Side-chain changes in a nanobody against a bacterial ArsR-type protein

The target is a bacterial HTH arsR-type domain-containing protein.

Target sequence: MHLITVKLEEVFQALADRTRIRIMRLLVDTGEEICLCELVDSLQELQYKLSRHLKTLRQAGLLTTIKDGRWLYHRLVTGSPTMGPLSDLIRSVPDEDDVFSGDLARFRERICLREDGRCRVGIQTSDLATGAR

Starting nanobody, numbered sequentially rather than by an antibody scheme: EVQLVESGGGLVQAGGSLGLSCSASGLIFSENTMGWYRQAPGKQREFVARISTADFTHYADTVKGRFTISRDNAKNTVYLQMNSLKPEDTAVYYCSSRLNIINEYWGQGTLVTVSS

The predicted pose of the binder on its target:
Amino acid sequence: MHLITVKLEEVFQALADRTRIRIMRLLVDTGEEICLCELVDSLQELQYKLSRHLKTLRQAGLLTTIKDGRWLYHRLVTGSPTMGPLSDLIRSVPDEDDVFSGDLARFRERICLREDGRCRVGIQTSDLATGAR
Amino acid sequence: EVQLVESGGGLVQAGGSLGLSCSASGLIFSENTMGWYRQAPGKQREFVARISTADFTHYADTVKGRFTISRDNAKNTVYLQMNSLKPEDTAVYYCSSRLNIINEYWGQGTLVTVSS
């Protein structure tokens, strides 16, 4: 795992999207490593869209990925001097129409499917299932 | 050297309460997700509760509403408050510390016996 320093404007460009803010808010609020299937069930967004958003956030140095078997876990980058203040900003965003709280509530239900803290089942929302891991 | 030391186990009557604690050393506590697992004789170790670095908590269905996990980063300690105990809660309780999904440490366990 490498520590990556990117320009601040690239960070703000990566965050200029409602869905990417939702991903970041969930990661900040939970402090969890979250797999793609869990993000699909939590945000109720199509897998291919979330996969592209995760790539954008990772390329901006905001996320890292750890593989365990066939599962990829996404988490906030640590050790960056900008991540603390950025997380505080994300945490302070008003939750208009309960979008963030809805994401979190669905994640609380979804994370219960883990065994020994590890992902073991794919997407549970039937109309969004696309064979994600 | 990472060390996790559980304490607070013992014998308690059904319906009673017991508090467990786990002191951690040799790690950066605030960067680790802390958890409790338990193992009854002849059974696999099962998840009980965990608390993330952001104080996000998650519980097994069998303990929701009865057990509360908490952490004190200043004391490098995680706690498990167990209320409304049942004989089925009898087990060795293990503290866990997880830096990430593949780096996890375990304590030696503390026995909790709930008598009917």
């Amino acid at each position: 795992m490498h520590l990556i320093t990117v320009k601040l404007e690239e960070v703000f460009q990566a965050l200029a999207d409602r869905t990417r803010i939702r991903i970041m808010r969930l990661l900040v609020d939970t402090g969890e490593e979250i797999c793609l299937c869990e993000l699909v069930d939590s945000l109720q967004e199509l897998q291919y869209k979330l996969s592209r958003h995760l790539k954008t956030l990772r390329q901006a140095g905001l996320l890292t990925t750890i593989k365990d078997g066939r599962w990829l876990y996404h988490r906030l980058v640590t050790g960056s001097p900008t991540m603390g203040p950025l997380s505080d900003l994300i945490r302070s965003v008003p939750d208009e129409d309960d979008v963030f709280s809805g994401d979190l509530a669905r994640f609380r239900e979804r994370i219960c499917l883990r065994e020994d803290g590890r992902c073991r089942v794919g997407i549970q929302t039937s109309d969004l299932a696309t064979g994600a891991r | 050297e990472v060390q996790l030391v559980e304490s607070g186990g013992g014998l308690v009557q059904a319906g009673g309460s017991l508090g467990l604690s786990c002191s951690a050393s040799g790690l950066i506590f605030s960067e680790n997700t802390m958890g409790w697992y338990r193992q009854a004789p002849g059974k696999q170790r099962e998840f009980v509760a965990r608390i993330s670095t952001a104080d996000f908590t998650h519980y097994a269905d069998t303990v929701k509403g009865r057990f509360t996990i908490s952490r004190d980063n200043a004391k490098n300690t995680v706690y498990l408050q167990m209320n409304s105990l049942k004989p089925e809660d009898t087990a060795v309780y293990y503290c866990s510390s997880r830096l990430n999904i593949i780096n996890e440490y375990w304590g030696q366990g503390t026995l909790v016996t709930v008598s009917s």

All structures and binding outcomes here are predictions from modelled interfaces, not measurements.

The first mutant is S52T, in the binder's CDR2. The serine hydrogen-bonds to the backbone of target T30 and rests against G31. The short version for S52T: likely better binding. Threonine keeps both interactions and also reaches target E32, probably because its extra methyl fills a little space while the hydroxyl stays put. S52T is carried forward into the running best.

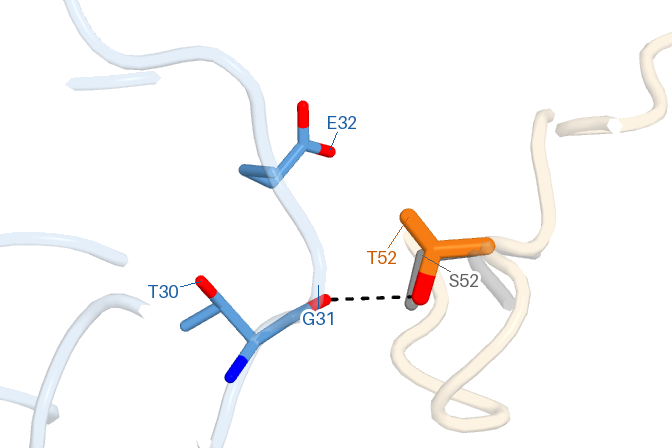
S52T beside target T30, G31 and E32, with the old side chain gray, the new one orange and target residues blue. The close-ups each come from a single predicted structure, whose polar contacts are dashed; the discussion ignores those that don't recur across predictions.

Next is I101F, in CDR3. The isoleucine lies against target Y73 and R118, and its backbone hydrogen-bonds to E33 and R118. Once I101F is in the sequence, predicted affinity is lower. The ring touches those residues and D68, but the backbone bonds disappear, as does the bond from binder R98 to target G117. The extra bulk seems to nudge the loop out of position, so I101 stays.

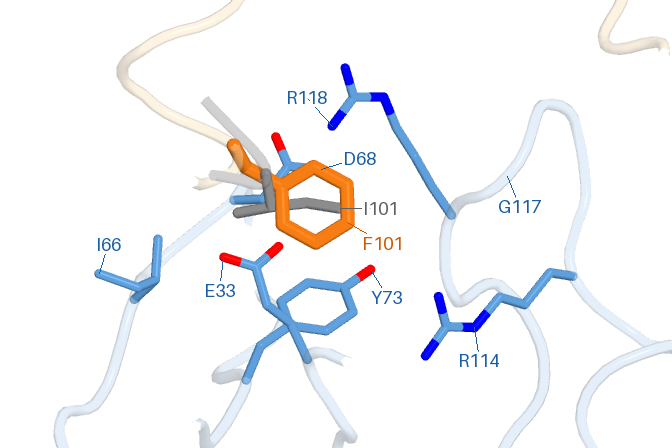
I101F with target E33, D68, Y73 and R118.

E104D shortens a CDR3 glutamate that forms a salt bridge with target R118. Given E104D, the mutant is expected to bind about as well as the running best. Aspartate makes the same bridge, suggesting that either length of acid will do. The change is not kept.

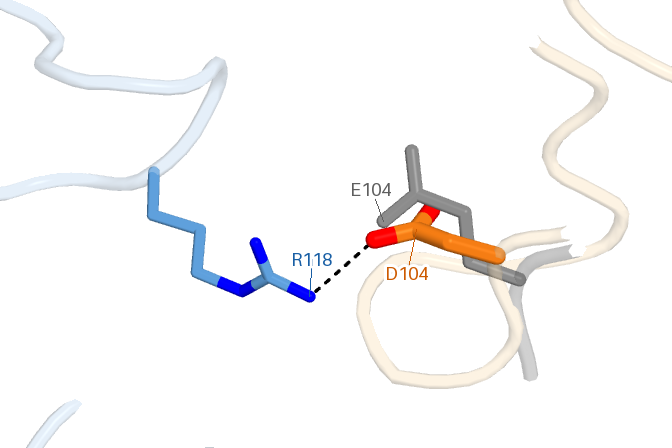
E104D with target R118.

T52Y puts an aromatic ring in place of the threonine that bonds to target T30 and touches G31 and E32. In silico, affinity declines sharply relative to the running best. Tyrosine meets target E32 and I111 but loses the T30 bond, and binder R50 loses its salt bridge to E32. New hydrogen bonds, from binder T53 to target T30 and binder Y37 to target D116, do not compensate. The ring is probably too large to fit without shifting the binder, and T52 remains.

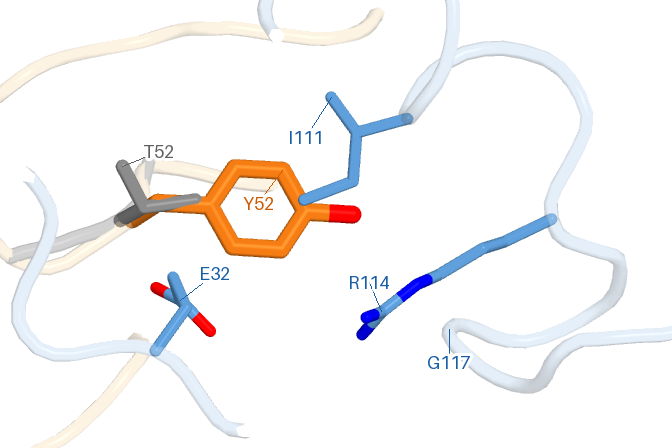
T52Y with target E32, I111, R114 and G117, the old binder laid onto the new pose.

A54R and N100I come together. In CDR2, A54 only grazes target V28 through G31, while in CDR3, N100 leans on target I66. Predicted binding strength looks far lower than for the running best. R54 contacts target T30 and G31 but sits near the like-charged R91. I100 touches target I66 and R75, while neighboring I101 loses its packing against target R118. Repulsion or a disturbed CDR3 could be responsible, but the changes cannot be separated. Both are dropped.

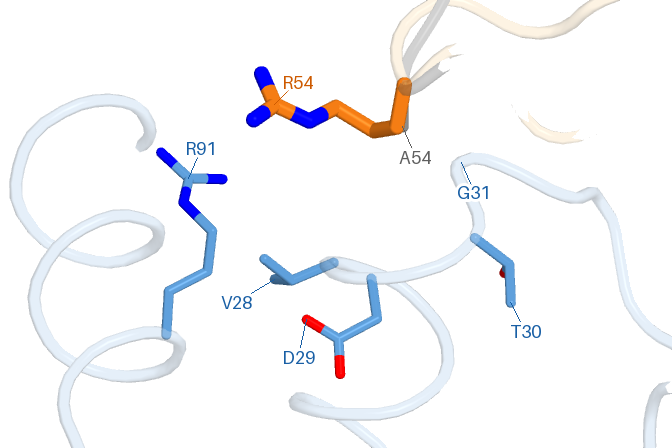
A54R with target V28, D29, T30, G31 and R91.

R98K and I101K put lysines into CDR3. R98 bonds to the backbone of target G117, close to the positive R118, and I101 contacts target E33, Y73 and R118. Swap in both and the nanobody is predicted to be a much weaker binder. No reliable bound arrangement emerges, so there are no new contacts to read. A charge replacing the hydrophobic I101 beside target R118 is a plausible problem, though either change could contribute. Neither is kept.

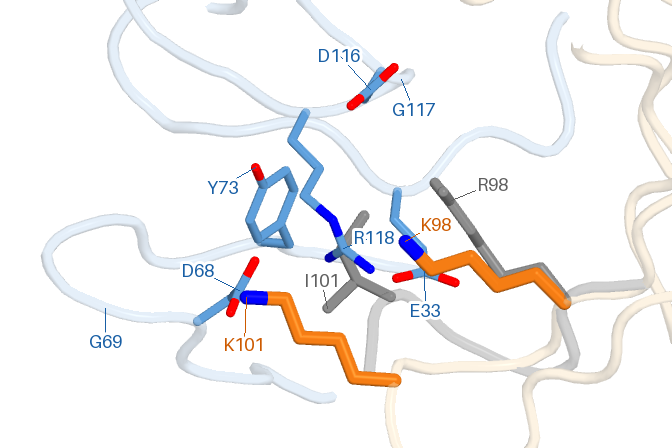
R98K and I101K laid onto the earlier design's pose, near target E33, Y73, G117 and R118.

N100S trims the CDR3 asparagine resting on target I66. The short version for N100S: likely no change in binding. Serine only brushes target E33, I66 and R75, which suggests the asparagine's contact contributes little. The running best retains N100.

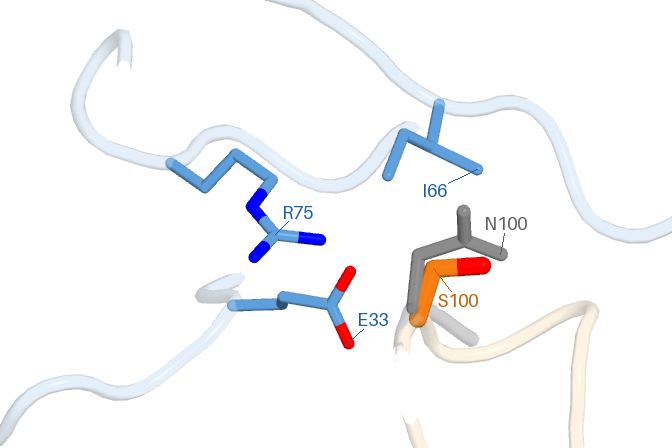
N100S with target E33, I66 and R75.

T52R brings a long, positive side chain to the threonine's spot against target T30, G31 and E32. Once T52R is in the sequence, computed affinity is much lower. The model cannot place this binder with confidence. Although the acidic E32 is nearby, arginine probably has too little room, as with tyrosine, and it gives up the short hydroxyl-bearing side chain. It is discarded.

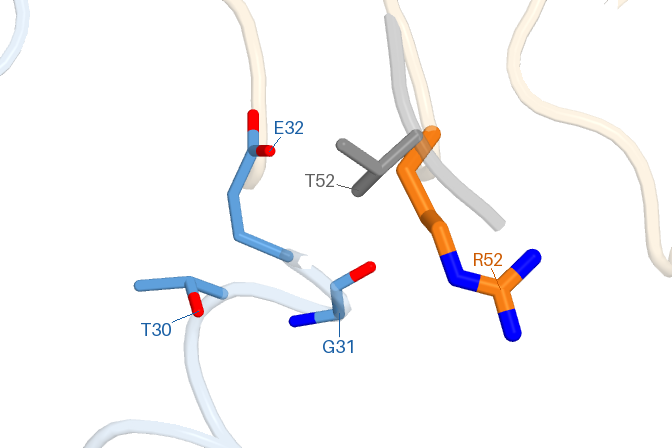
T52R laid onto the earlier design's pose, beside target T30, G31 and E32.

I101Y replaces the isoleucine that sits against target Y73 and R118 and bonds through its backbone to E33 and R118. Given I101Y, the mutant is expected to fall short of the running best in binding. Tyrosine still hydrogen-bonds to target E33 and R118, and framework F47 gains contact with target D116 and G117. However, the bonds from binder T57 to target R108 and binder R98 to target G117 vanish. As with phenylalanine, making room for a ring appears to cost interactions elsewhere, so isoleucine stays.

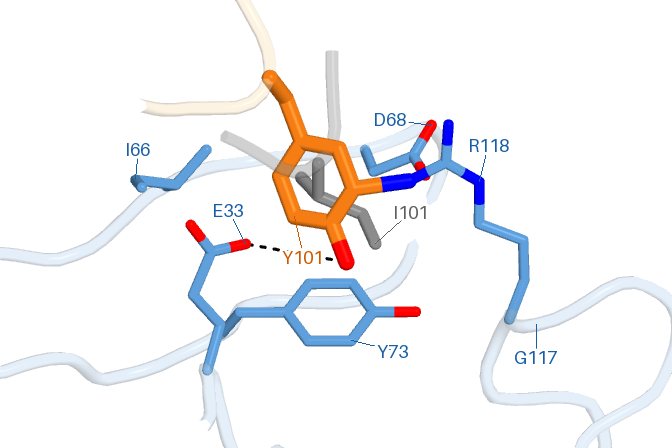
I101Y with target E33, I66, Y73 and R118.

T52L is paired with E104K. The threonine holds the backbone of target T30, and the glutamate pairs with target R118. In silico, affinity drops far below that of the running best, and no dependable complex is found. Leucine is bulkier and has no hydroxyl, while lysine turns an attraction to R118 into a possible repulsion. Their shares of the loss are unknown, and both are left behind.

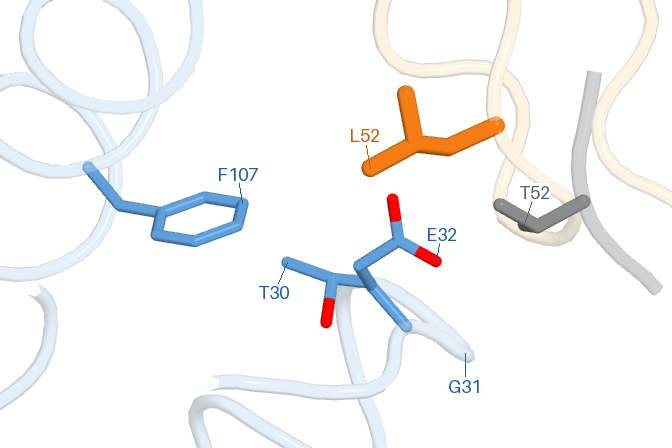
T52L with target T30, G31, E32 and F107.

R98Y removes the CDR3 arginine that bonds to the backbone of target G117 near R118. Modelled binding strength seems lower than for the running best. Tyrosine finds no lasting contact with the target, and binder I102 slips off target I66. Removing a like charge near R118 is apparently not enough to offset losing arginine's long, polar reach. R98 is retained.

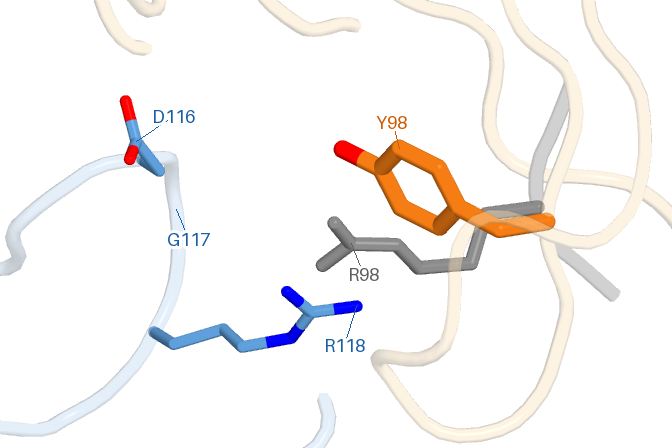
R98Y with target D116, G117 and R118.

H58W enlarges a CDR2 histidine lying against I111 and C112 on a target helix. Swap in H58W and the nanobody is predicted to be a stronger binder. Tryptophan keeps target I111, extends to R114 and G117, and hydrogen-bonds to E32. Binder F47 also meets target D116, although R98 loses its G117 bond. The indole likely suits this site by offering both a broad hydrophobic face and a hydrogen-bond donor. H58W joins S52T in the running best.

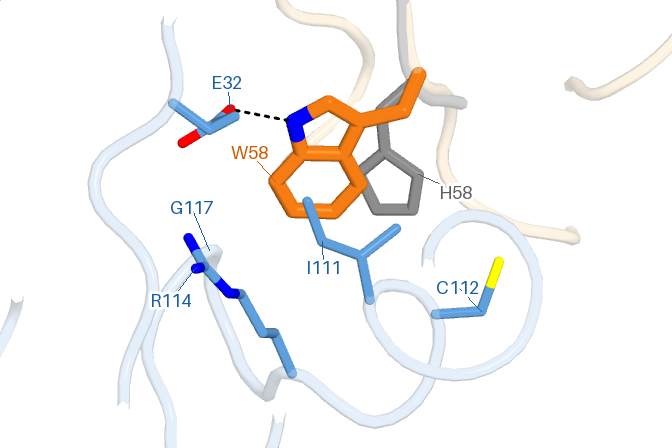
H58W with target E32, I111, C112, R114 and G117.

E104R reverses the charge of the CDR3 glutamate, which by now makes only glancing contact with target R118. The short version for E104R: likely much worse binding. R104 forms a salt bridge and a backbone hydrogen bond with target D116, and binder R98 pairs with target E32. But R104 is also close to the positive R118, binder W58 loses target E32 and R114, and binder F47 leaves D116. In this background, the added positive charge and rearrangement seem to outweigh the new bridges. This mutant is set aside.

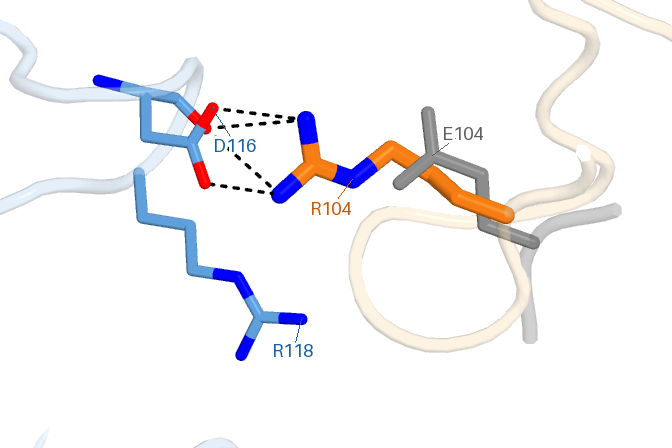
E104R with target D116 and R118.

F56V shrinks the CDR2 phenylalanine nestled among target T30, E32, F107 and R108. Once F56V is in the sequence, expected affinity is far lower. No trustworthy binding position is found. Valine is hydrophobic too, but probably too short to span the surface that the ring covers. F56 stays.

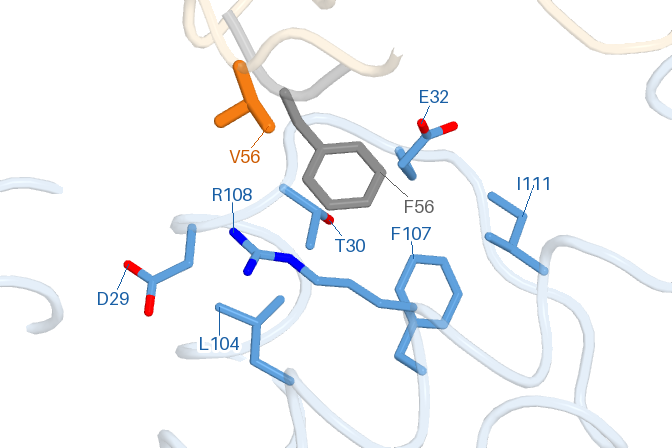
F56V with target T30, E32, L104, F107 and R108.

T52S and F56W change CDR2 together. T52 touches target T30, G31 and E32, and F56 touches target T30, E32, F107 and R108. Given this pair, the mutant is expected to fall well short of the running best in binding. Serine keeps the T30 bond but loses E32. W56 keeps the old ring's partners and adds target L104, yet binder W58 loses target E32 and R114. The larger ring may displace its neighbor, but serine was already less favorable than threonine, so tryptophan cannot take all the blame. Neither change is adopted.

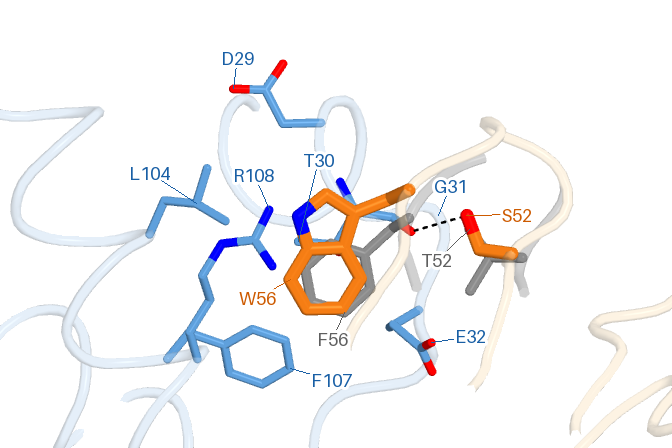
T52S and F56W with target T30, G31, E32, L104, F107 and R108.

R50Q is combined with E104R. In CDR2, R50 forms a salt bridge with target E32 while sitting near the positive R114, and E104 just skims target R118. In silico, affinity improves over the running best. Q50 hydrogen-bonds to target E32, while R104 again binds target D116 and R98 again pairs with E32. Binder F56 gains target L104 and W58 gains C112, though both give up their E32 interactions. Since E104R alone was strongly unfavorable, R50Q makes the difference in this background, perhaps by easing repulsion from R114 and competition with R98 for E32. R50Q is not tested alone, and both changes are kept.

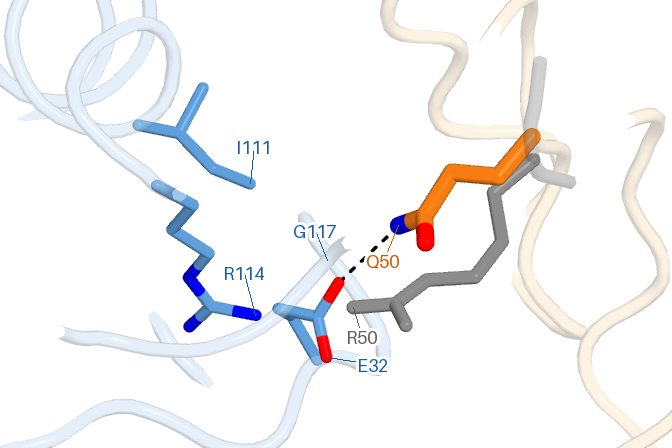
R50Q with target E32, I111, R114 and G117.

The overall best design carries R50Q, S52T, H58W and E104R. It is predicted to bind far better than the starting nanobody, with a confidently modelled interface.

Final sequence: EVQLVESGGGLVQAGGSLGLSCSASGLIFSENTMGWYRQAPGKQREFVAQITTADFTWYADTVKGRFTISRDNAKNTVYLQMNSLKPEDTAVYYCSSRLNIINRYWGQGTLVTVSS

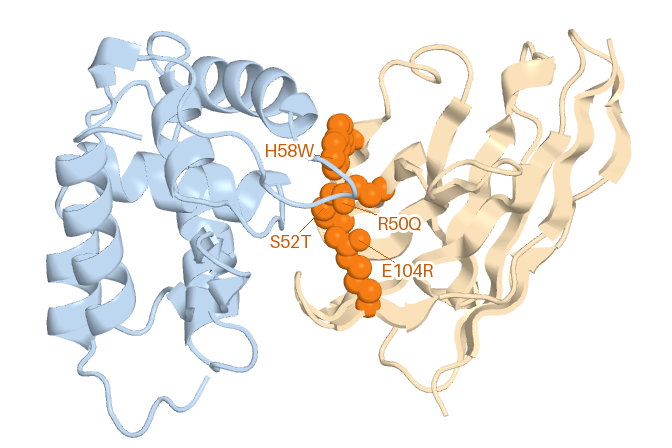
The final complex, with the target pale blue, the binder pale orange and side chains that differ from the start as orange spheres.

In CDR2, the predictions favor a small hydroxyl-bearing residue at 52, preferably threonine, to hold the backbone of target T30. They favor phenylalanine at 56 against target L104, F107 and R108, and tryptophan at 58 over target I111, C112 and R114. Between these rings, the backbone of binder T57 bonds to target R108.

In CDR3, they favor isoleucine at 101 against target Y73 and R118, with backbone bonds from I101 to target E33 and from L99 to target R75. Position 100 accepts asparagine or serine. Arginine at 98 ends up paired with target E32 and E33, and arginine at 104 with target D116, but the latter is favored only alongside the neutral glutamine at 50.

The predictions argue against bulk at 52, a small side chain at 56, tyrosine at 98 and aromatic rings at 101. They also caution against simply adding positive charge, since the target's acidic residues lie close to its R114 and R118, and a new salt bridge has to be judged together with the charges around it.